# Refining a minibinder against a DUF2267 domain-containing protein

The target was a DUF2267 domain-containing protein from unclassified Elusimicrobiota, possibly just one domain of it. All structures and binding changes described here were predicted by computation, not observed in experiments.

Target sequence: MTESSQAHLFDKALAKTRHWLKEIELELGFNNPNDAYRALRAVLHAVRDRLPVKESAELAAQLPIMITGMYYSGWTPVNKPLKTKNLDEFMDTVAAQLPKGMDPLRITRGVIKVLERHVSAGEIKDVRRNFPEHLRQIWDEVPQYTR

Starting binder sequence: DDDDDDDLESMFKSLFEDGLERQIRVLLRLHKGKGSAEEFERELKRLFRHIVKKEGFDREEEKELEKEIFKALARVKKALKRQ

In silico complex, binder last:
Amino acid sequence: MTESSQAHLFDKALAKTRHWLKEIELELGFNNPNDAYRALRAVLHAVRDRLPVKESAELAAQLPIMITGMYYSGWTPVNKPLKTKNLDEFMDTVAAQLPKGMDPLRITRGVIKVLERHVSAGEIKDVRRNFPEHLRQIWDEVPQYTR
Amino acid sequence: DDDDDDDLESMFKSLFEDGLERQIRVLLRLHKGKGSAEEFERELKRLFRHIVKKEGFDREEEKELEKEIFKALARVKKALKRQ
């Protein structure tokens, strides 16, 4: 009699999360889920903090539940969105959560590619609109044809 | 050096609960001051259906999720009451 156990929900959610981390491992050449987790968290936090509260909630709604937990970790709605003047400032916020020696721009682009595989195109466009032109390097427009 | 090489699975278990609680807290924040319990309930049902779709839960998993959302809502309300 295991069908009433929350273990089924946890196992299902964990499998989805492991699939995302595996995609990040493959995209960035990592050999372990810890680095993929750190990369995903760093980029999600940096993107999250550039979004107004309502837009942040709309993006979070398209993430698997465990990744939504990661997305909101340490989040406060006060003073959001953060104003980021240039690419280097944005990259510093990503790098602050990464092990030394990782390239934050490469990490950001790779994680965003994975996000684009899972998040609707309309939501990706809405999120990207919150980024000024000089930060456009972090957004992969379309790695393949959209039709 | 430390236990950040710790059990990723344990970390993900807490993220599951945090994900539910955080979404409920944000829903309450966006709803605050508007007033009717019916409006909040509709938004909570919309959240429920969205999670089911996004996670790919089947009918049995939907029933379990409903229990988990109710538990998360109770925990959030209790925490806000103590504030």

The 83-residue binder had three helices and laid the first along a mostly helical target surface. Binder Phe12 rested against target Leu14, Thr17, Leu21, Tyr37 and Met66, and binder Phe16 against target Leu9, Ala13, Ile65 and Met66. Farther along, this helix reached target Tyr72, Trp75 and Pro77. The end of the binder's second helix met the stretch from target Ala61 to Ile65, while the following loop and third helix lay beside target Leu9 and Lys12.

Each mutant carried substitutions in the binder and was compared with the template, meaning the best design up to that point.

## 1. Phenylalanine in place of Asp4

With phenylalanine in place of Asp4, predicted affinity stayed at the template's level. The aspartate, in the binder's opening loop, had only grazed target Asn34, whereas the ring lay against target Leu21, Pro33, Asn34 and Tyr37. Binder Phe12 meanwhile lost target Thr17 and Tyr37, so gains and losses may have cancelled. The substitution was not kept.

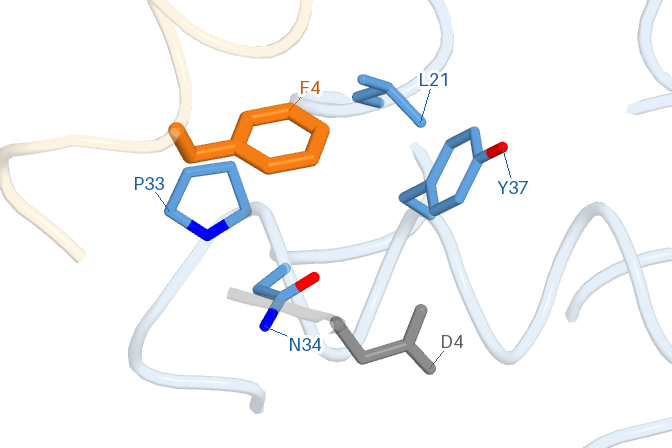
Phenylalanine (orange) in place of Asp4 (gray, from the old binder laid onto the new pose), with target Leu21, Pro33, Asn34 and Tyr37 in blue. Throughout, dashed lines are the polar contacts of just the one model drawn; only those that persist from model to model count as bonds in the text.

## 2. Aspartate in place of Glu55

The mutant with aspartate in place of Glu55 was predicted to bind more strongly, and it became the template. Both acids, at the end of the second helix, touched target Pro64 and Ile65 and hydrogen-bonded to the latter's backbone. Binder Ile51 now reached target Ile65 too, although a backbone hydrogen bond from binder Lys54 to target Lys16 disappeared. A side chain one carbon shorter may have allowed a closer fit.

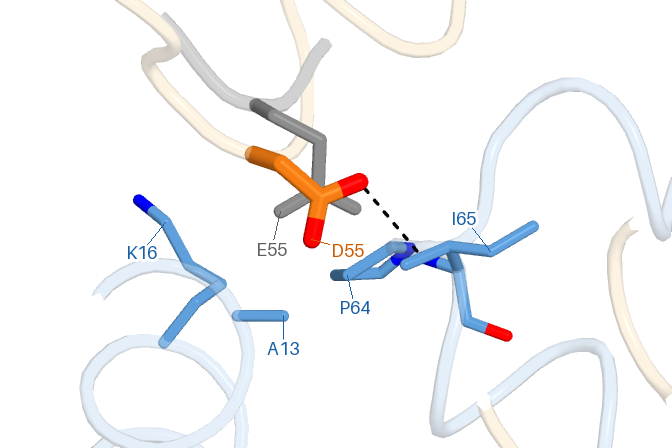
Aspartate in place of Glu55, with target Ala13, Lys16, Pro64 and Ile65.

## 3. Valine in place of Phe57

Valine in place of Phe57 reduced computed affinity for the target and was dropped. From the loop after the second helix, the ring had covered target Leu9 and Lys12, but valine reached only the leucine. A new salt bridge from binder Asp58 to target Lys12 apparently could not make up for the smaller nonpolar surface.

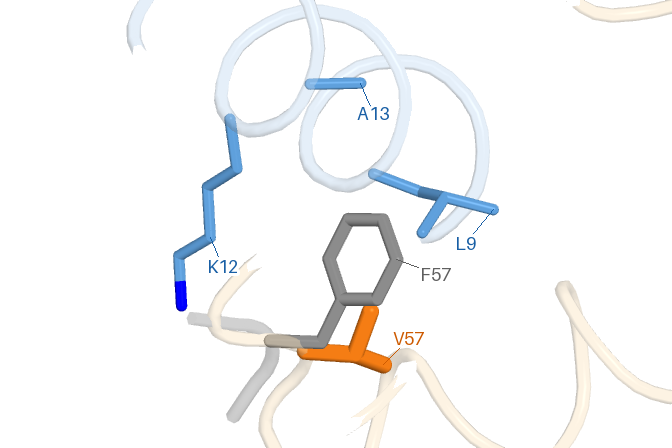
Valine in place of Phe57, with target Leu9, Lys12 and Ala13.

## 4. Glutamate in place of Arg29

Predicted affinity was retained with glutamate in place of Arg29. The arginine, late in the first helix, had leaned on target Pro77, which glutamate scarcely reached. Since reversing the charge and loosening the contact made little difference, the arginine probably contributed little. The template was unchanged.

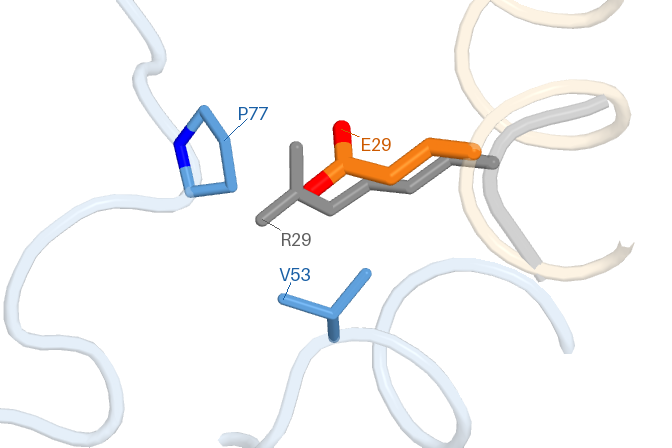
Glutamate in place of Arg29, with target Val53 and Pro77.

## 5. Methionine in place of Arg22

The mutant with methionine in place of Arg22 was expected to bind more tightly and was carried forward. Arginine at this first-helix position had touched target Tyr72, while methionine met both that ring and target Trp75. A flexible, uncharged, sulfur-containing side chain suits aromatic surfaces, which may explain the gain. Elsewhere, binder Glu64 picked up a contact with target Gln6.

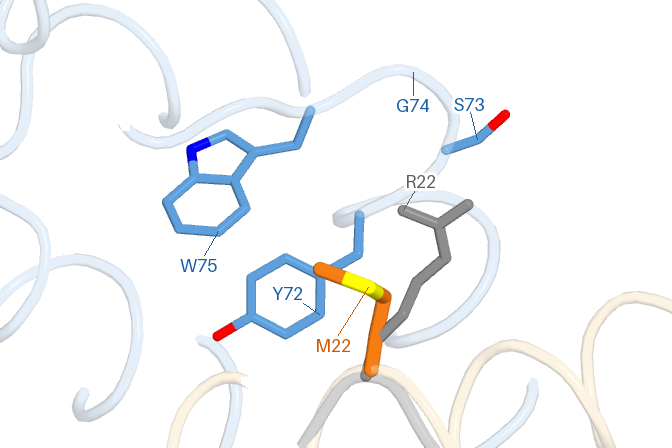
Methionine in place of Arg22, with target Tyr72, Ser73, Gly74 and Trp75.

## 6. Substitutions at Phe16, Leu30 and Glu68

Tyrosine in place of Phe16, proline in place of Leu30 and glutamine in place of Glu68 together lowered predicted affinity and were discarded. Tyrosine kept target Ile65 and Met66 but lost target Leu9 and Ala13, perhaps because its hydroxyl suited that nonpolar patch poorly. Proline, which tends to disrupt helices, gave up target Val53 and Lys54. Binder position 68 stayed on the fringe, and no single substitution could be blamed.

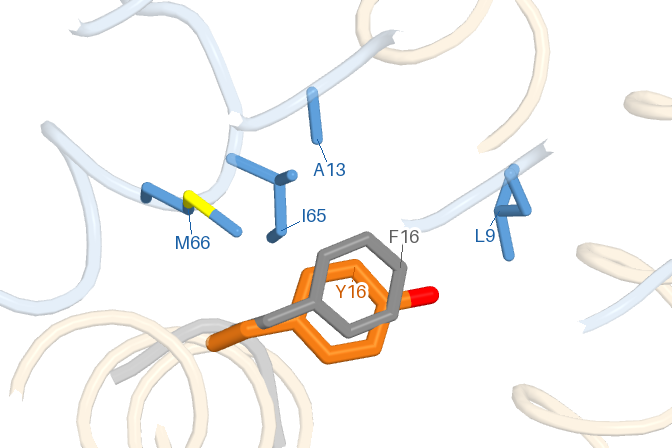
Tyrosine in place of Phe16, with target Leu9, Ala13, Ile65 and Met66.

## 7. Substitutions at Gly19, Gly56 and Phe57

With alanine in place of Gly19, lysine in place of Gly56 and serine in place of Phe57, modelled affinity fell far below the template's. Alanine settled against target Ile65, but lysine lost the glycine's backbone hydrogen bond to target Lys12, and serine surrendered the ring's packing against target Leu9, Lys12 and Ala13. Damage to the binder's loop seemed the likeliest cause, consistent with mutant 3. None of the three was kept.

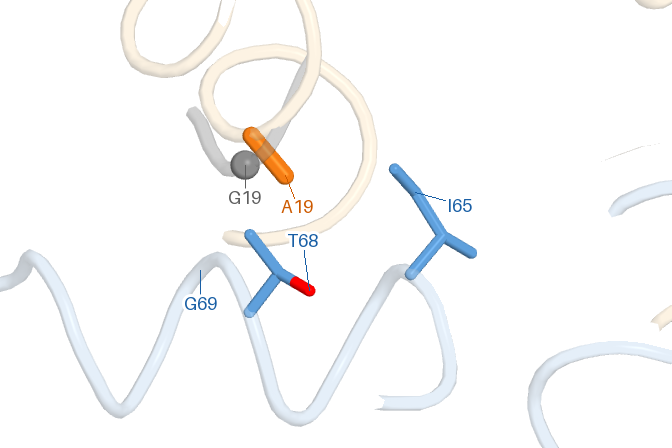
Alanine in place of Gly19, with target Ile65, Thr68 and Gly69.

## 8. Tyrosine in place of Arg29

The mutant with tyrosine in place of Arg29 was predicted to bind about as strongly as the template, which it did not replace. The ring kept the contact with target Pro77 and added target Val53. Although an aromatic side chain suits such nonpolar neighbors, the extra contact brought no clear benefit.

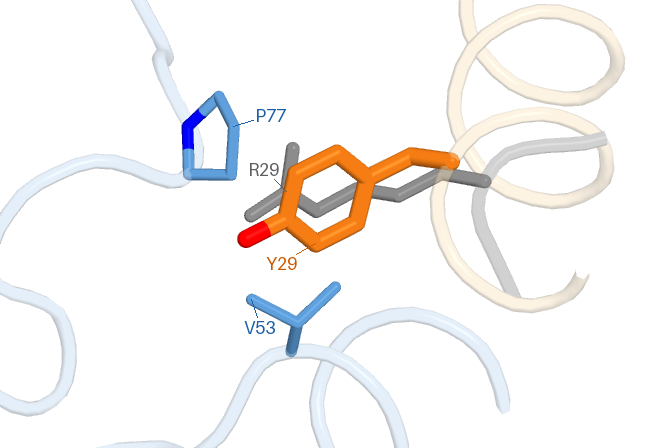
Tyrosine in place of Arg29, with target Val53 and Pro77.

## 9. Leucine in place of Phe12

Leucine in place of Phe12 was neutral for computed affinity and was not adopted. The smaller side chain held on to target Leu14, Thr17 and Tyr37 while letting go of target Leu21, Met66 and Met70. Despite its broad reach, the ring appeared replaceable by another hydrophobic group.

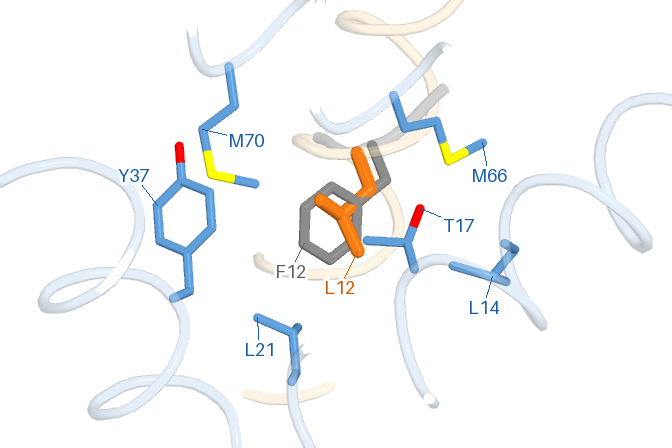
Leucine in place of Phe12, with target Leu14, Thr17, Leu21, Tyr37, Met66 and Met70.

## 10. Substitutions at Asp4, Gln23 and Arg29

With phenylalanine in place of Asp4, arginine in place of Gln23 and tyrosine in place of Arg29, predicted affinity improved, and all three entered the template. Where aspartate had made no lasting contact, phenylalanine met target Leu14, Arg18, Leu21 and Pro33. The longer arginine kept target Thr68 and added target Ala61, and tyrosine again spanned target Val53 and Pro77. Each aromatic substitution had been neutral alone, but the arginine was never tried separately, so either it or the combination could have been responsible.

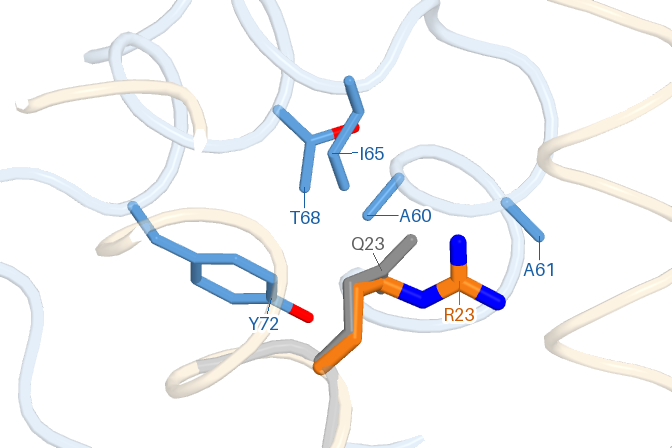
Arginine in place of Gln23, with target Ala60, Ala61, Ile65, Thr68 and Tyr72.

## 11. Tyrosine in place of Arg25

The mutant with tyrosine in place of Arg25 was expected to bind about equally well, leaving the template unchanged. This first-helix arginine had no stable partner on the target, and tyrosine only brushed target Trp75 and Pro77. Binder Phe4 lost target Leu14, Arg18 and Leu21, suggesting that its exact placement was not critical.

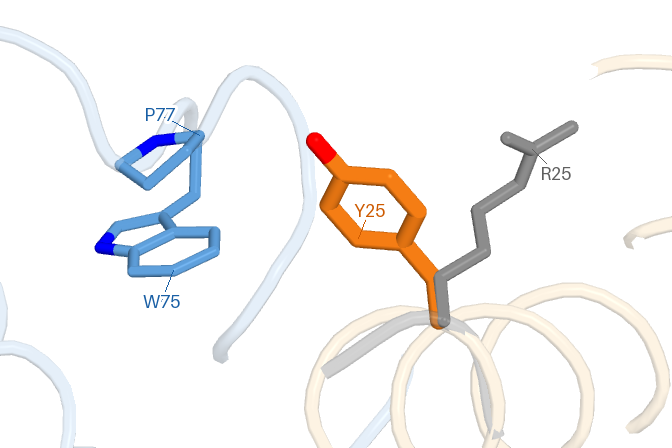
Tyrosine in place of Arg25, with target Trp75 and Pro77.

## 12. Substitutions at Leu8, Lys54 and Glu68

Serine in place of Leu8, threonine in place of Lys54 and leucine in place of Glu68 were jointly neutral for predicted affinity. Serine lost target Pro33, and leucine could not keep the glutamate's hydrogen bond to target Gln6. Threonine hydrogen-bonded to the target backbone at Ala61 instead of His118 and added contacts with target Leu63 and Pro64. These effects may have balanced, and the mutant was set aside.

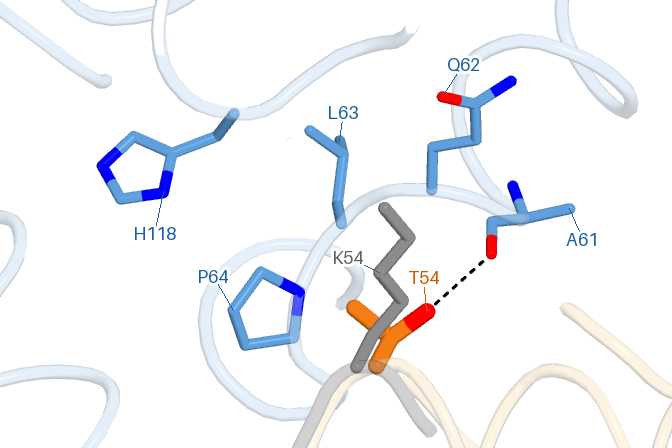
Threonine in place of Lys54, with target Ala61, Gln62, Leu63, Pro64 and His118.

## 13. Substitutions at Asp18, Leu30 and Glu61

With serine in place of Asp18, methionine in place of Leu30 and glutamine in place of Glu61, computed affinity held steady, so the template stayed. Serine, like aspartate, hardly met target Gly69, and methionine exchanged target Val53 for Ala57. Glutamine added target His8 but gave up the salt bridge to target Lys12, which also lost its hydrogen bond with binder Gly56. Neither polar link seemed essential in this setting.

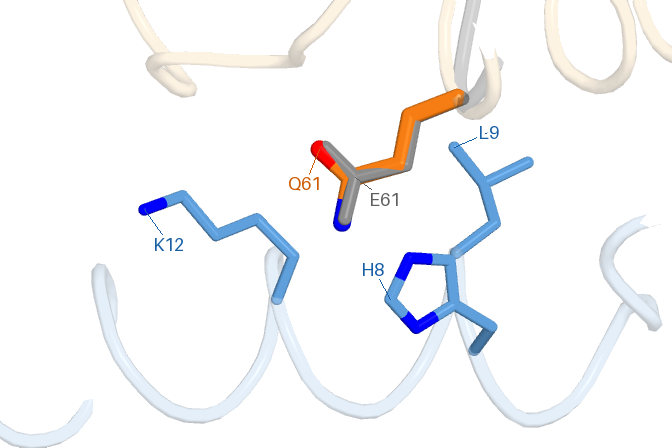
Glutamine in place of Glu61, with target His8, Leu9 and Lys12.

## 14. Tryptophan in place of Leu65

The mutant with tryptophan in place of Leu65 was predicted to bind less strongly and was dropped. The third-helix leucine had only skimmed target Leu9, whereas tryptophan pressed against target Leu9 and Ile65. Although some contacts formed elsewhere, binder Phe16 lost target Leu9 and Ala13, and binder Leu20 lost target Ile65. The bulky ring probably displaced packing that was already useful.

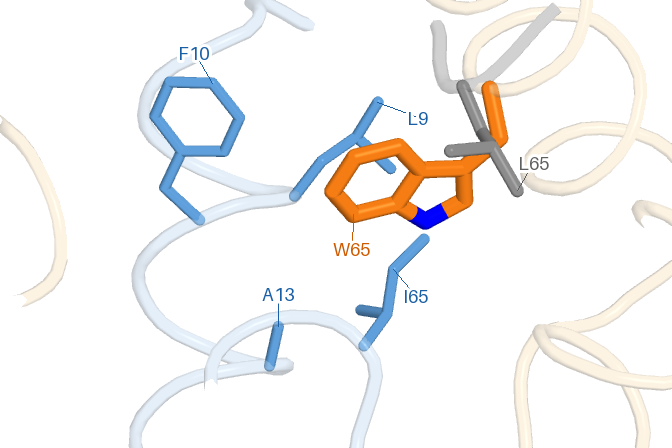
Tryptophan in place of Leu65, with target Leu9, Phe10, Ala13 and Ile65.

## 15. Substitutions at Asp18, Arg23 and Phe57

Glutamine in place of Asp18, histidine in place of Arg23 and asparagine in place of Phe57 sharply reduced modelled affinity and were discarded. Glutamine gained a hydrogen bond to the backbone of target Gly69, and histidine one to target Thr68. Asparagine, however, lost the ring's hold on target Leu9, Lys12 and Ala13, and binder Asp55 came away from target Pro64 and Ile65. Removing binder Phe57 was again the leading suspect, though its share was not isolated.

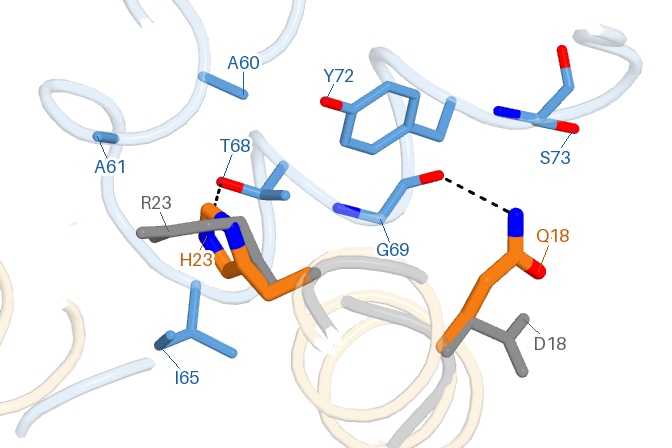
Histidine in place of Arg23 and glutamine in place of Asp18, with target residues including Ala60, Ala61, Thr68 and Gly69.

## 16. Substitutions at Met11, Lys13 and Asp18

With serine in place of Met11, arginine in place of Lys13 and valine in place of Asp18, predicted affinity was retained. Along the first helix, serine lost target Tyr37 and arginine drew back from target Phe10, while valine made firmer contact with target Gly69. The lost contacts were presumably minor or offset. The template stayed as it was.

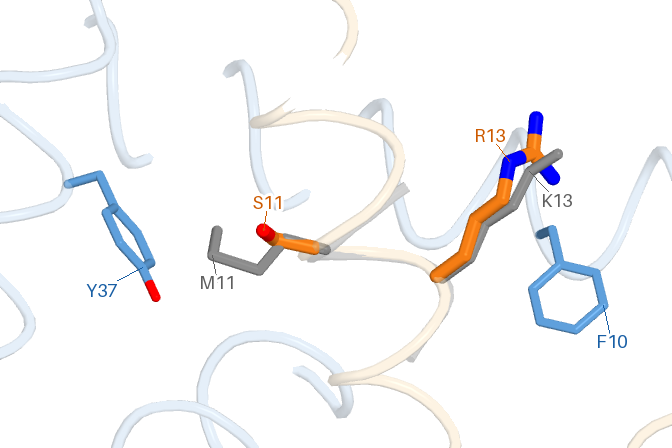
Arginine in place of Lys13 and serine in place of Met11, with target Phe10 and Tyr37.

## 17. Substitutions at Phe12, Leu15 and Met22

The mutant with serine in place of Phe12, tyrosine in place of Leu15 and tryptophan in place of Met22 was expected to bind about as strongly as the template and was not adopted. Of the phenylalanine's partners, serine kept only target Leu14 and Met66. Tyrosine, one helical turn away, hydrogen-bonded to target Tyr37 and covered target Met66, Gly69 and Met70, possibly compensating for the missing ring. Tryptophan met target Tyr72 and Trp75 as methionine had.

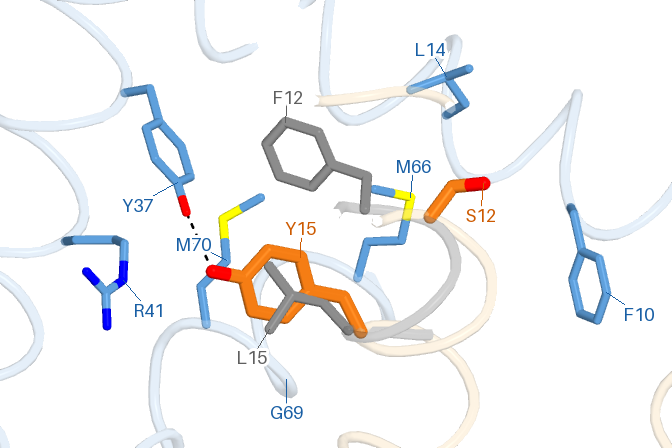
Tyrosine in place of Leu15 and serine in place of Phe12, with target residues including Leu14, Tyr37, Met66, Gly69 and Met70.

## 18. Substitutions at Asp3, Phe12 and Leu65

Glutamate in place of Asp3, glutamine in place of Phe12 and aspartate in place of Leu65 greatly reduced predicted affinity and were not kept. Glutamate lost a faint contact with target Arg18, and glutamine touched only target Phe10 and Met66. The new aspartate met target Leu9 and formed a salt bridge with target Lys12. Placing a charge beside nonpolar surface may have been costly, as may losing the ring without a hydrophobic substitute, but these effects could not be separated.

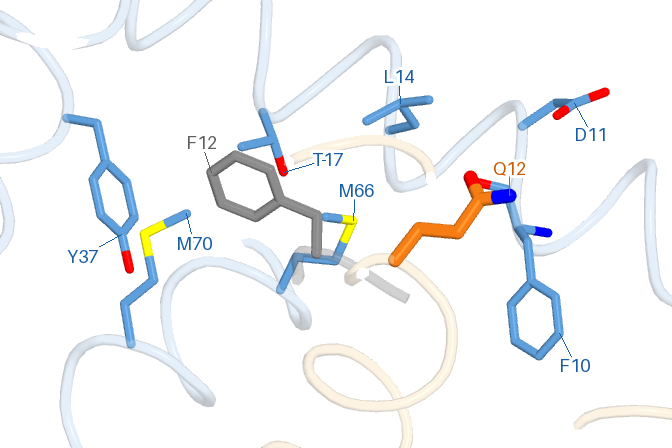
Glutamine in place of Phe12, with target residues including Phe10, Leu14, Tyr37 and Met66.

## 19. Glutamate in place of Lys53

With glutamate in place of Lys53, computed affinity remained about the same, and the template stood. Neither side chain at this second-helix position made lasting contact with the target, which probably explains why the charge reversal was tolerated. A new hydrogen bond from binder Glu61 to target His8 brought no evident gain.

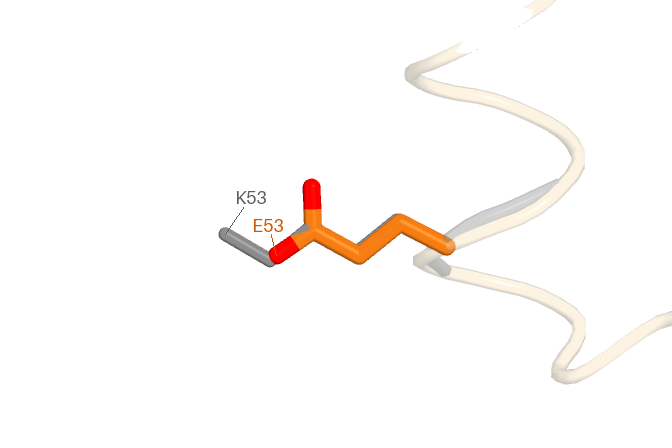
Glutamate in place of Lys53, with no target residue near enough to be drawn.

## The best design and what this target wants

Mutant 10 was the best design overall, with a confidently modelled interface and far better predicted binding than the start. It carried phenylalanine in place of Asp4, methionine in place of Arg22, arginine in place of Gln23, tyrosine in place of Arg29 and aspartate in place of Glu55.

Final binder sequence: DDDFDDDLESMFKSLFEDGLEMRIRVLLYLHKGKGSAEEFERELKRLFRHIVKKDGFDREEEKELEKEIFKALARVKKALKRQ

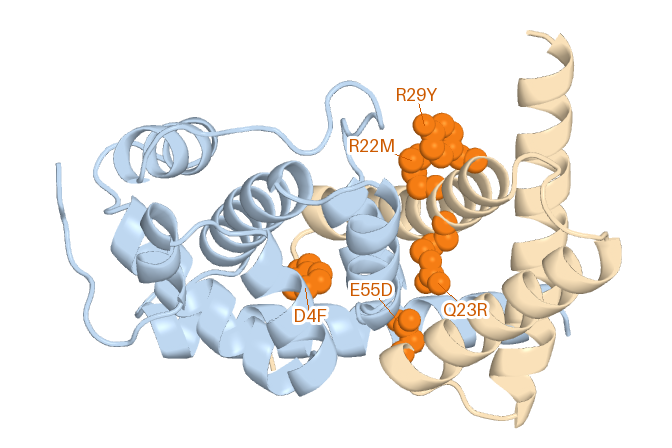
The final complex, with the target pale blue, the binder pale orange and the side chains that differ from the start as orange spheres.

The predictions favored well-fitted nonpolar cover over target Leu9, Ala13, Ile65 and Met66, supplied largely by binder Phe16 and Phe57. Every mutant lacking either ring fared worse, though only the loss of Phe57 was tested alone. They also favored the shorter acid at binder position 55, hydrogen-bonded to the backbone of target Ile65, and methionine over arginine at binder position 22, against target Tyr72 and Trp75. Binder Phe4, Arg23 and Tyr29 were supported only as a group. Binder position 12 accepted leucine, and even serine in a mutant with tyrosine at position 15, while binder positions 25, 29 and 53 tolerated every single substitution tried.

The predictions argued against smaller or polar residues at binder position 57 and tryptophan at binder position 65. Less certainly, because these came in combinations, they disfavored aspartate at binder position 65 and proline in the first helix. New hydrogen bonds and salt bridges did not rescue mutants that gave up the packing around target Leu9 and Ile65.